Swaps in an antibody Fv modelled against a predicted Bordetella ATPase

Target, a predicted ATPase from Bordetella, possibly a single domain of it: MSARDEFRKALILLDHGKLGCGEDTLKKAIDMAKQESDPVSLVQALVCLGDLFCETGRPAKARPLLAEALDEQQSCEAQYDDLLAEEFGRARQLCGEQGWAVR

Starting Fv, with heavy and light chains each numbered sequentially: VH: QVQLLQSGAELVRPGSSVKISCKASGYTFTYYSVHWVKQRPGQGLEWIGQIFPLYDFIHYNGNFRDKATLTADKSSSTAYMHLSSLTSEDSAVYFCARSRLFRLRFDYWGQGTLVTVSA VL: DIQMTQSPASLSVSVGETVTITCRASENIRSNLIWYQQKQGKSPQLLVYAASNLRDGVPSRFSGSGSGTQYSLKINSLQSEDFGSYYCQHQYSSPYTFGAGTKLEIK

The predicted pose of the binder on its target:
């Protein structure tokens, strides 16, 4: 099972209201994406988990995740910047809503 | 202001297909899911499915899996629903509605699109 | 699939009266219940989410309550703009089914 497959499993769980299981599955997807060197799945899972923490009243837990996602933008090749533009935009919007400085 | 603007009424023949559009404005389209809902005259509401454009996530009510196909065009902020193999049972008003991924509630709705399937 | 049983199907009432609409889920939906208002010829409009939270701008004469499988929408001191149809929906698990609706008519 790939990081991409694990991330999509998490989306299904979250869509069905299984927020705890979805959260755990997102954490697993992040770990798998790092092991596989898969920046697409990594950024998507980080932003999704950060979004979940913000939505569920846990913004302090979201902050390091969103920061890590935006750090990936700085290190990703230009092709990933276009491919993940919406994910990076979401991370910035979430940080802005919390009053956190972003780069 | 958040707005979902749907395409106009369709009068179509049985066995044909139709594609309904739902153009979003006033918010960032890809950050919210778009749901589709069917309402037959004098009857209640049926959930058809959803698309979440940020992750290309699509999920269908099993009763509609062979009937509806959901797509989205991020560049035009437009969601689409394609209905195939139309019968009289498909004559209805179809709504699109916006929701958040984790706290599902349809907070903004399109105006509806009347589809009439007539011999 | 979770079935939503809504009652009554219709009510004929006067302005100023208080009404209660009920919705029963076939299984525990853990307060993932939504109420919508639909005026004739219009799209549904969100009133209440998570069983009891009023959407911003909804008058305080509306209230939602309940848990588990039993939920209610109460409208105190009806106004003329409150007539129309009301639907409950669960959003606990897919498919997100609706109640059959309650039509609220002026007596």
């Amino acid at each position: 099972m790939s990081a991409r497959d694990e991330f999509r499993k998490a989306l299904i769980l979250l869509d069905h209201g299984k927020l705890g299981c979805g959260e755990d599955t997102l954490k697993k997807a992040i770990d798998m994406a790092k092991q596989e060197s898969d920046p697409v799945s990594l950024v998507q899972a980080l932003v999704c988990l950060g979004d979940l923490f913000c939505e569920t009243g846990r913004p302090a837990k979201a902050r390091p995740l969103l920061a890590e996602a935006l750090d990936e933008q700085q290190s990703c090749e230009a092709q990933y910047d276009d491919l993940l533009a919406e994910e990076f935009g979401r991370a910035r919007q979430l940080c802005g809503e919390q009053g956190w400085a972003v780069r | 202001q958040v707005q979902l603007l749907q395409s106009g009424a369709e009068l179509v023949r049985p066995g044909s297909s139709v594609k309904i559009s739902c153009k979003a404005s006033g918010y960032t389209f890809t950050y919210y899911s778009v749901h589709w809902v069917k309402q037959r005259p004098g009857q209640g509401l049926e959930w058809i499915g959803q698309i979440f454009p940020l992750y290309d996530f699509i999920h269908y009510n099993g009763n509609f899996r062979d009937k509806a196909t959901l797509t989205a065009d991020k560049s035009s902020s437009t969601a689409y629903m394609h209905l195939s193999s139309l019968t009289s049972e498909d004559s209805a008003v179809y709504f699109c509605a916006r929701s958040r991924l984790f706290r599902l509630r349809f907070d903004y709705w399109g105006q509806g699109t009347l589809v009439t399937v007539s011999a | 699939d979770i079935q939503m049983t809504q009652s009554p199907a219709s009510l004929s009432v006067s302005v100023g009266e208080t009404v209660t609409i009920t919705c029963r889920a076939s299984e525990n939906i853990r307060s993932n219940l939504i109420w919508y208002q639909q005026k004739q010829g219009k799209s549904p409009q969100l009133l209440v989410y998570a069983a009891s939270n009023l959407r911003d701008g909804v008058p305080s004469r509306f209230s939602g309550s309940g848990s588990g499988t039993q939920y209610s929408l109460k409208i105190n001191s009806l106004q003329s703009e409150d007539f129309g149809s009301y639907y409950c929906q669960h959003q606990y698990s897919s498919p997100y089914t609706f109640g059959a609706g309650t039509k609220l008519e002026i007596k």

All structures and binding outcomes here came from computation, and none was measured.

The first variant combined heavy Y55Q and heavy F57Y, which were predicted to decrease affinity for the target sharply. In the starting design, heavy Y55 lay against target F7, L11, Q44 and C48, and its backbone hydrogen bonded to target R8. Heavy F57 rested on target L11, I12 and D15. The variant could not be placed reliably, so its own contacts were unknown. Glutamine would cover a mostly nonpolar patch less well than an aromatic ring, which made Y55Q a plausible cause, but the two swaps were not separated. The starting design remained the running best.

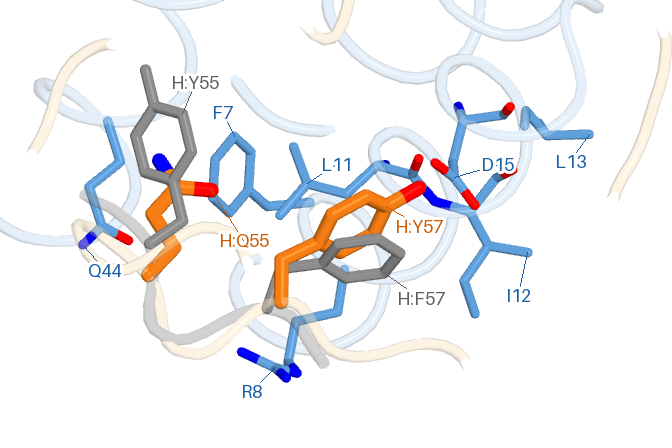
Heavy Y55Q and F57Y laid onto the earlier pose near target F7, L11, I12 and D15, with old side chains gray, new ones orange and target residues blue. These views use one predicted model apiece and draw its polar contacts as dashes; the text counts only contacts that most of the models share.

The binder bearing heavy T30R was predicted to stick to the target far worse than the running best. Heavy T30, in CDR-H1, had sat against target E86 and hydrogen bonded to it. An arginine might seem a natural partner for that glutamate, yet the variant had no dependable pose. Threonine offers its hydroxyl close to the backbone, and a much longer side chain may have been unable to meet E86 at such short range. The swap was dropped.

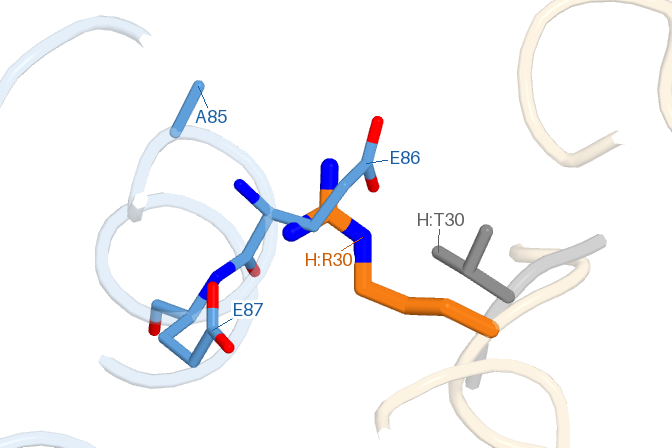
Heavy T30R laid onto the earlier pose beside target A85, E86 and E87.

In the presence of heavy Y55R, predicted binding appeared greatly diminished. This swap removed the CDR-H2 ring from target F7, L11, Q44 and C48 with nothing else changed, and the modelled placement again became uncertain. Arginine is large, but it is also flexible and charged, so the likely inference was that this patch needed a flat, largely nonpolar surface and that bulk alone would not serve. Heavy Y55 stayed.

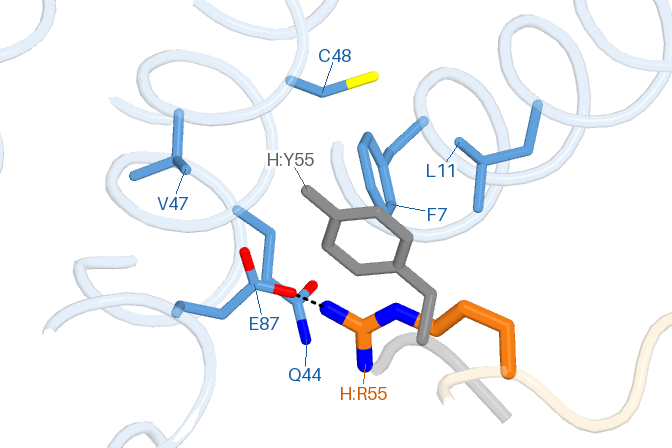
Heavy Y55R with target F7, L11, Q44, V47, C48 and E87.

In the variant with heavy Y31K and heavy L54R, the computed bond with the target was much weaker than in the running best. Heavy Y31 had leaned on target R90 and Q93 while hydrogen bonding to the backbone of G89 and R90. Heavy L54 had lain against target E86 and E87. No trustworthy pose emerged. Lysine would have brought a positive charge near target R90, and arginine may have disturbed the close fit of the leucine despite the acids nearby. The loss could not be assigned to either swap, and neither was kept.

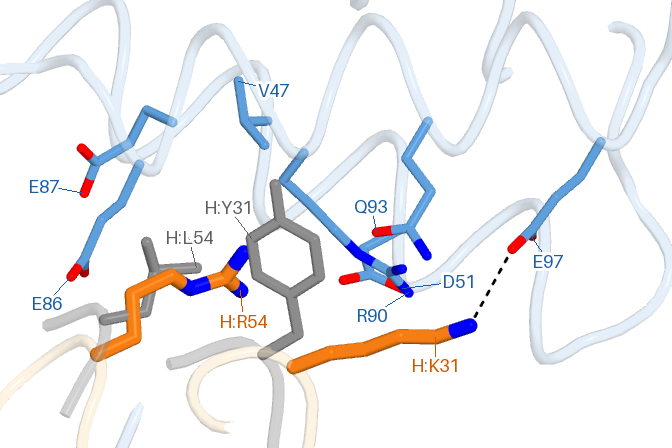
Heavy Y31K and L54R with target residues including E86, E87, R90 and Q93.

The variant carrying heavy Y55E and heavy R103T was predicted to associate less readily than the running best. It gave up the ring beside target F7 and L11, along with the CDR-H3 arginine that rested on target E55, and its position on the target was unresolved. Like glutamine and arginine, glutamate seemed a poor cover for a nonpolar patch. The drop was smaller than with those swaps, though the paired change left the reason open. Both swaps were set aside.

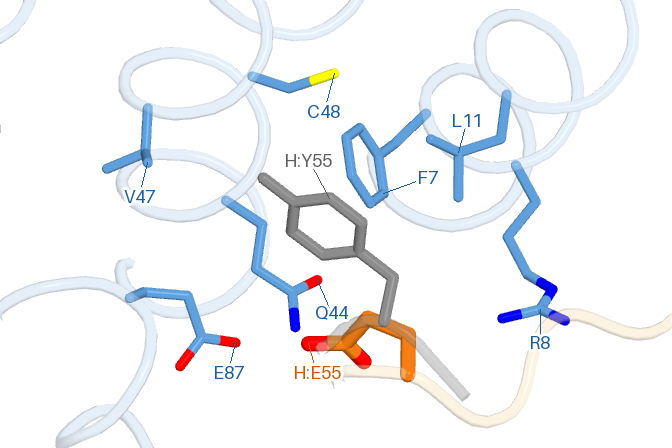
Heavy Y55E laid onto the earlier pose among target F7, R8, L11, Q44, C48 and E87.

Within the binder, the heavy L54V swap greatly decreased predicted affinity. Valine kept the nonpolar character of the leucine that had touched target E86 and E87, but the variant found no convincing pose. Glutamates have nonpolar stems on which a leucine can rest, and the shorter valine may not have reached them. Its branching next to the backbone could also have strained CDR-H2. The starting design was still the running best.

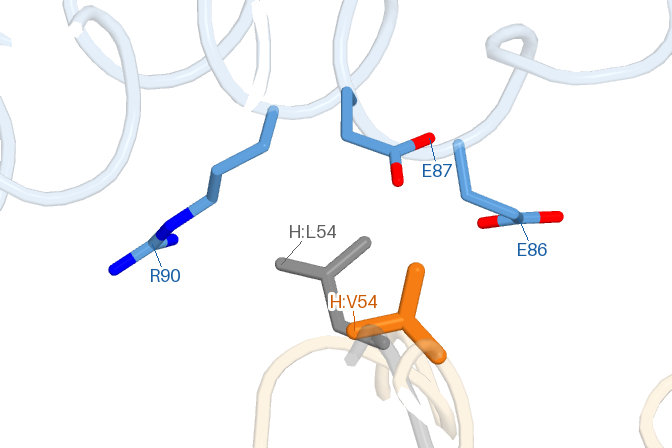
Heavy L54V laid onto the earlier pose near target E86, E87 and R90.

The binder bearing heavy R103L was predicted to stick better than the running best. The arginine had lain against target E55 without forming a salt bridge, and leucine kept that packing. Elsewhere, heavy Y55 gained a hydrogen bond to the backbone of target C48 and framework residue heavy K74 gained a salt bridge with target E86, while heavy H59 lost its hydrogen bond to target H16. Leucine may have supplied the same contact with less flexibility and less charge in an arginine-rich loop. This variant became the running best.

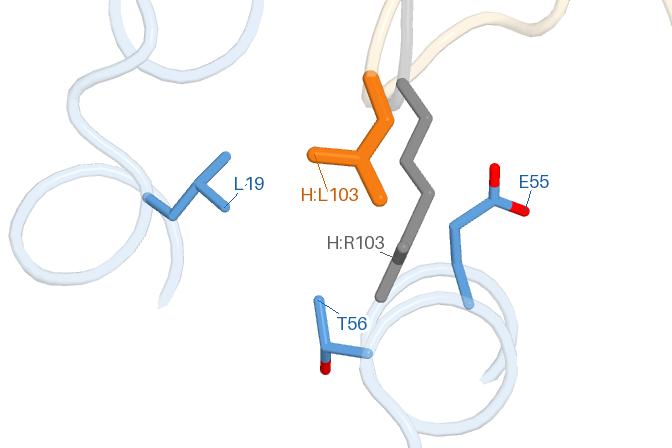
Heavy R103L with target L19, E55 and T56.

With heavy Y31N added, computed binding appeared diminished. Asparagine still touched target R90 and formed a hydrogen bond with Q93, but the tyrosine's hydrogen bonds to the backbone of target G89 and R90 were gone. So were those from heavy T30 to target E86 and from heavy Q50 to target D15, although light Y92 gained a backbone link to target G17. The shorter side chain probably could not anchor CDR-H1 as tyrosine had. The swap was not carried forward.

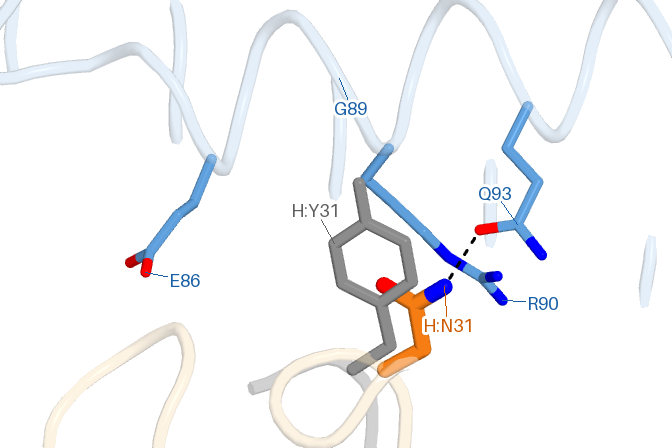
Heavy Y31N with target E86, G89, R90 and Q93.

In the light S93G variant, the predicted bond with the target was stronger than in the running best. The CDR-L3 serine had simply rested against target H16, whereas glycine formed a backbone-to-backbone hydrogen bond with it. Neighbouring light Y92 settled onto target G17 and K18, and heavy Y55 lost its recent hydrogen bond to target C48. Glycine has no side chain and allows unusual backbone angles, which may have let the loop approach the target's main chain. The running best now held light S93G and heavy R103L.

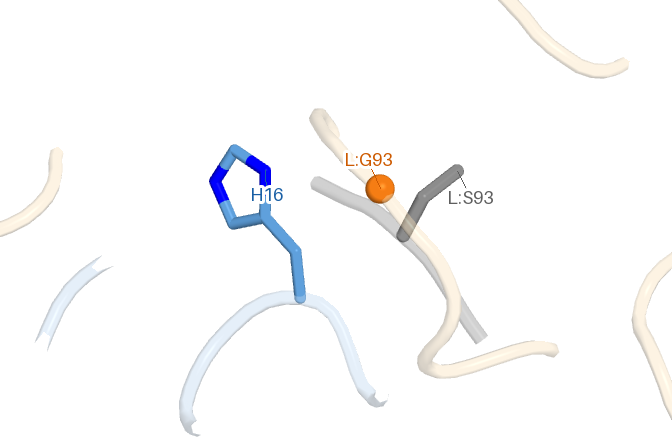
Light S93G beside target H16.

The variant with heavy F57Y and heavy L101Q was predicted to associate more readily than the running best. Tyrosine preserved the phenylalanine's packing on target L11, I12 and D15 and added a hydrogen bond to D15. Heavy L101 had also lain against D15, while the glutamine only grazed target L11, C48 and D51. The aspartate thus acquired a polar partner and lost a nonpolar neighbour, and either change could have helped. The result also suggested that Y55Q had been the harmful swap in the first variant. Both new swaps entered the running best.

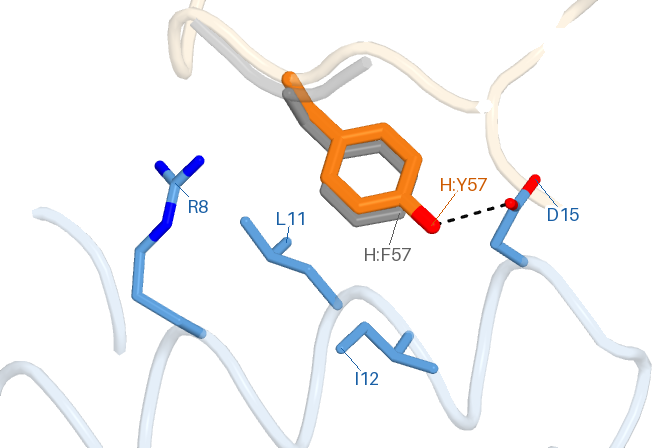
Heavy F57Y with target R8, L11, I12 and D15.

Together, heavy P53A and light R55Y left predicted affinity about where it was. Neither position, in CDR-H2 and CDR-L2 respectively, made lasting contact with the target before or after the swap. That distance from the interface probably explained the tolerance, and the running best was unchanged.

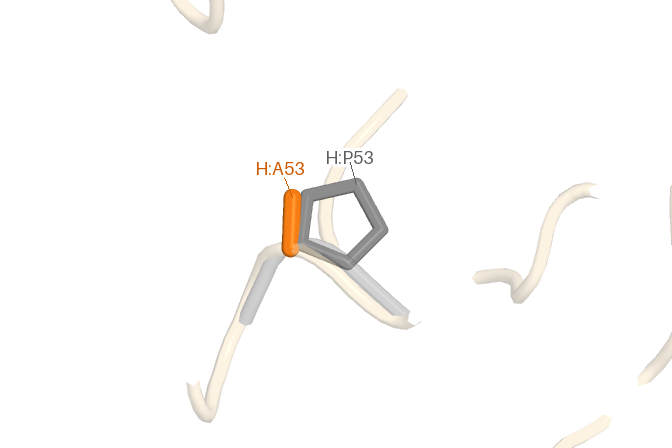
Heavy P53A, with no target residue near enough to draw.

The binder bearing light Y92L was predicted to stick about as well as the running best. The tyrosine had covered target G17 and K18, whereas leucine only brushed H16 and G17. Meanwhile heavy H59 came to rest on target H16, and the backbone of heavy L103 hydrogen bonded to target E55. Either these gains offset the loss or the ring had contributed little. Light Y92 was retained.

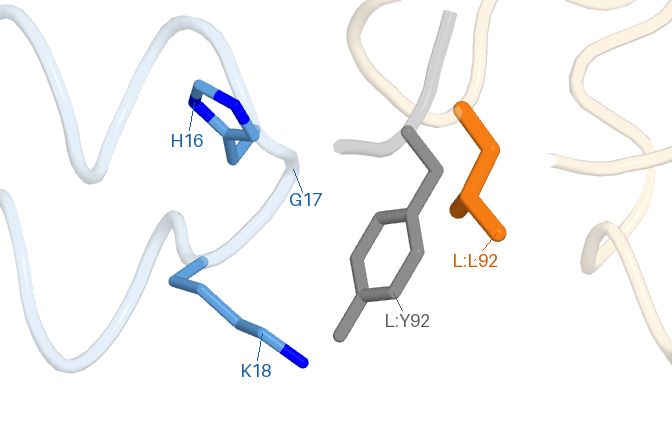
Light Y92L with target H16, G17 and K18.

In the presence of heavy Y31N and light N32R, modelled binding appeared greatly diminished. Heavy N31 again touched target R90 and hydrogen bonded to Q93, giving up the tyrosine's wider packing and its bonds to the backbone of G89 and R90. Light position 32 stayed marginal, skimming target G17 as asparagine and L19 as arginine. Heavy R100 and R105 both lost salt bridges to target E55. New hydrogen bonds, from the backbone of heavy F102 and L103 to target E55 and from heavy Y55 to target C48, evidently did not compensate, nor did relief of the like-charge approach between heavy R100 and target R90. Y31N alone had cost less, but in an earlier background, so the extra loss could not be pinned on light N32R. Neither swap was kept.

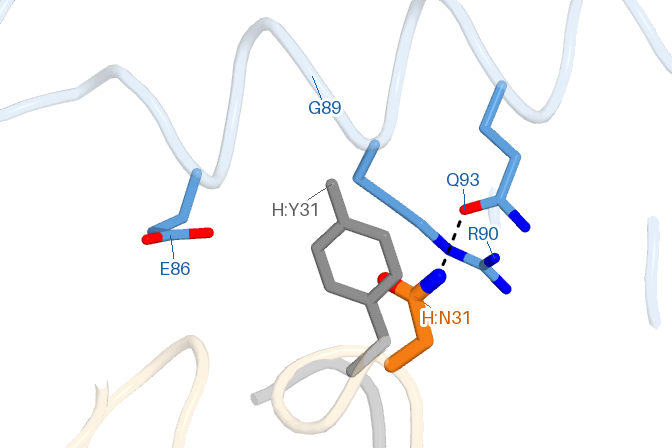
Heavy Y31N, in the variant also carrying light N32R, with target E86, G89, R90 and Q93.

In the heavy Y31D variant, the predicted bond was far weaker than in the running best. Although aspartate might have paired with target R90, it kept no stable contact where tyrosine had spanned target E86, G89, R90 and Q93. The binder shifted, losing the hydrogen bonds from heavy Q50 and H59 to target D15 and the salt bridge from heavy K74 to target E86. Short reach and repulsion from E86 were plausible causes. The swap was dropped.

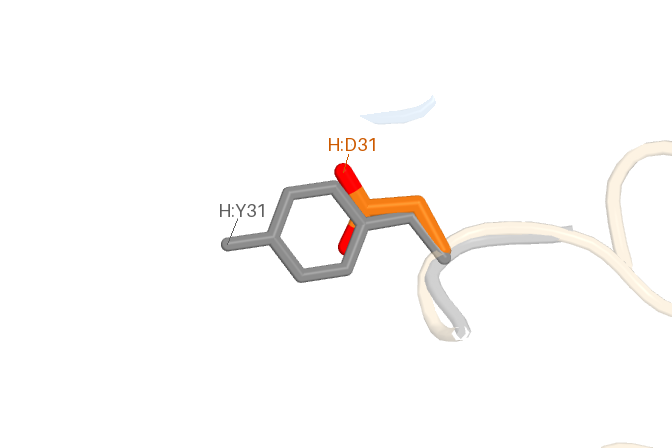
Heavy Y31D with the old binder laid onto the new pose and no target residue near enough to draw.

The heavy L104I variant was predicted to associate about as readily as the running best. Neither leucine nor isoleucine at this CDR-H3 position held a consistent contact with the target, so rearranging the branch probably mattered little. The running best stood.

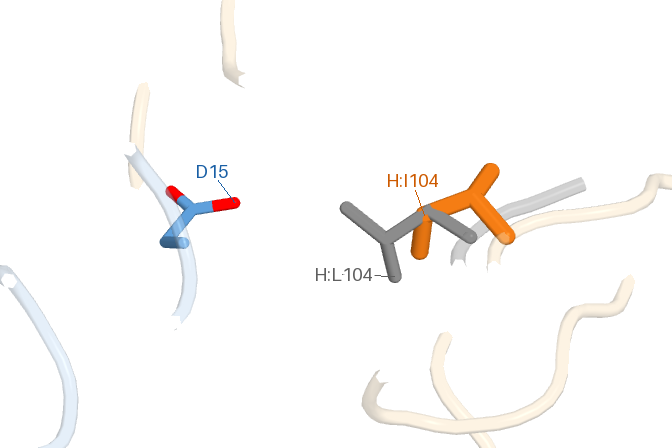
Heavy L104I with target D15.

The best design overall carried heavy F57Y, L101Q and R103L together with light S93G. It was predicted to bind far better than the starting design, through a confidently modelled interface.

Final Fv: VH: QVQLLQSGAELVRPGSSVKISCKASGYTFTYYSVHWVKQRPGQGLEWIGQIFPLYDYIHYNGNFRDKATLTADKSSSTAYMHLSSLTSEDSAVYFCARSRQFLLRFDYWGQGTLVTVSA VL: DIQMTQSPASLSVSVGETVTITCRASENIRSNLIWYQQKQGKSPQLLVYAASNLRDGVPSRFSGSGSGTQYSLKINSLQSEDFGSYYCQHQYGSPYTFGAGTKLEIK

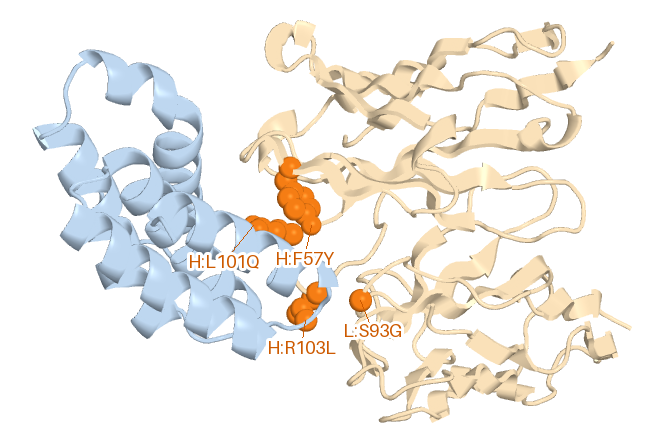
The final complex, with the target pale blue, the binder pale orange and the side chains that differ from the start as orange spheres.

The predictions favored tyrosine at heavy 55, over the helical patch of target F7, L11, Q44 and C48, and at heavy 31, against target E86, G89, R90 and Q93. Every variant replacing either ring with a nonaromatic polar or charged side chain fared worse. Beside target E86 and E87, they favored a short hydrogen-bonding threonine at heavy 30 and a full-length leucine at heavy 54. Target D15 was ringed by hydrogen-bonding partners at heavy Q50, Y57 and H59 and light Y96, with Y57 favored as a pair with heavy Q101. The target surface around H16 suited a glycine at light 93 that could bond through its backbone.

Around target E55, the predictions favored leucine for packing at heavy 103, with heavy R100 and R105 supplying salt bridges and heavy F102 covering target L14, D51, L52 and E55, although those three binder residues were never swapped. Light 92 and heavy 104 tolerated the swaps tried, as did heavy 53 and light 55 together. The changes to avoid were removing either anchoring tyrosine, shortening heavy L54, and introducing a charge merely because an opposite one lay nearby on the target.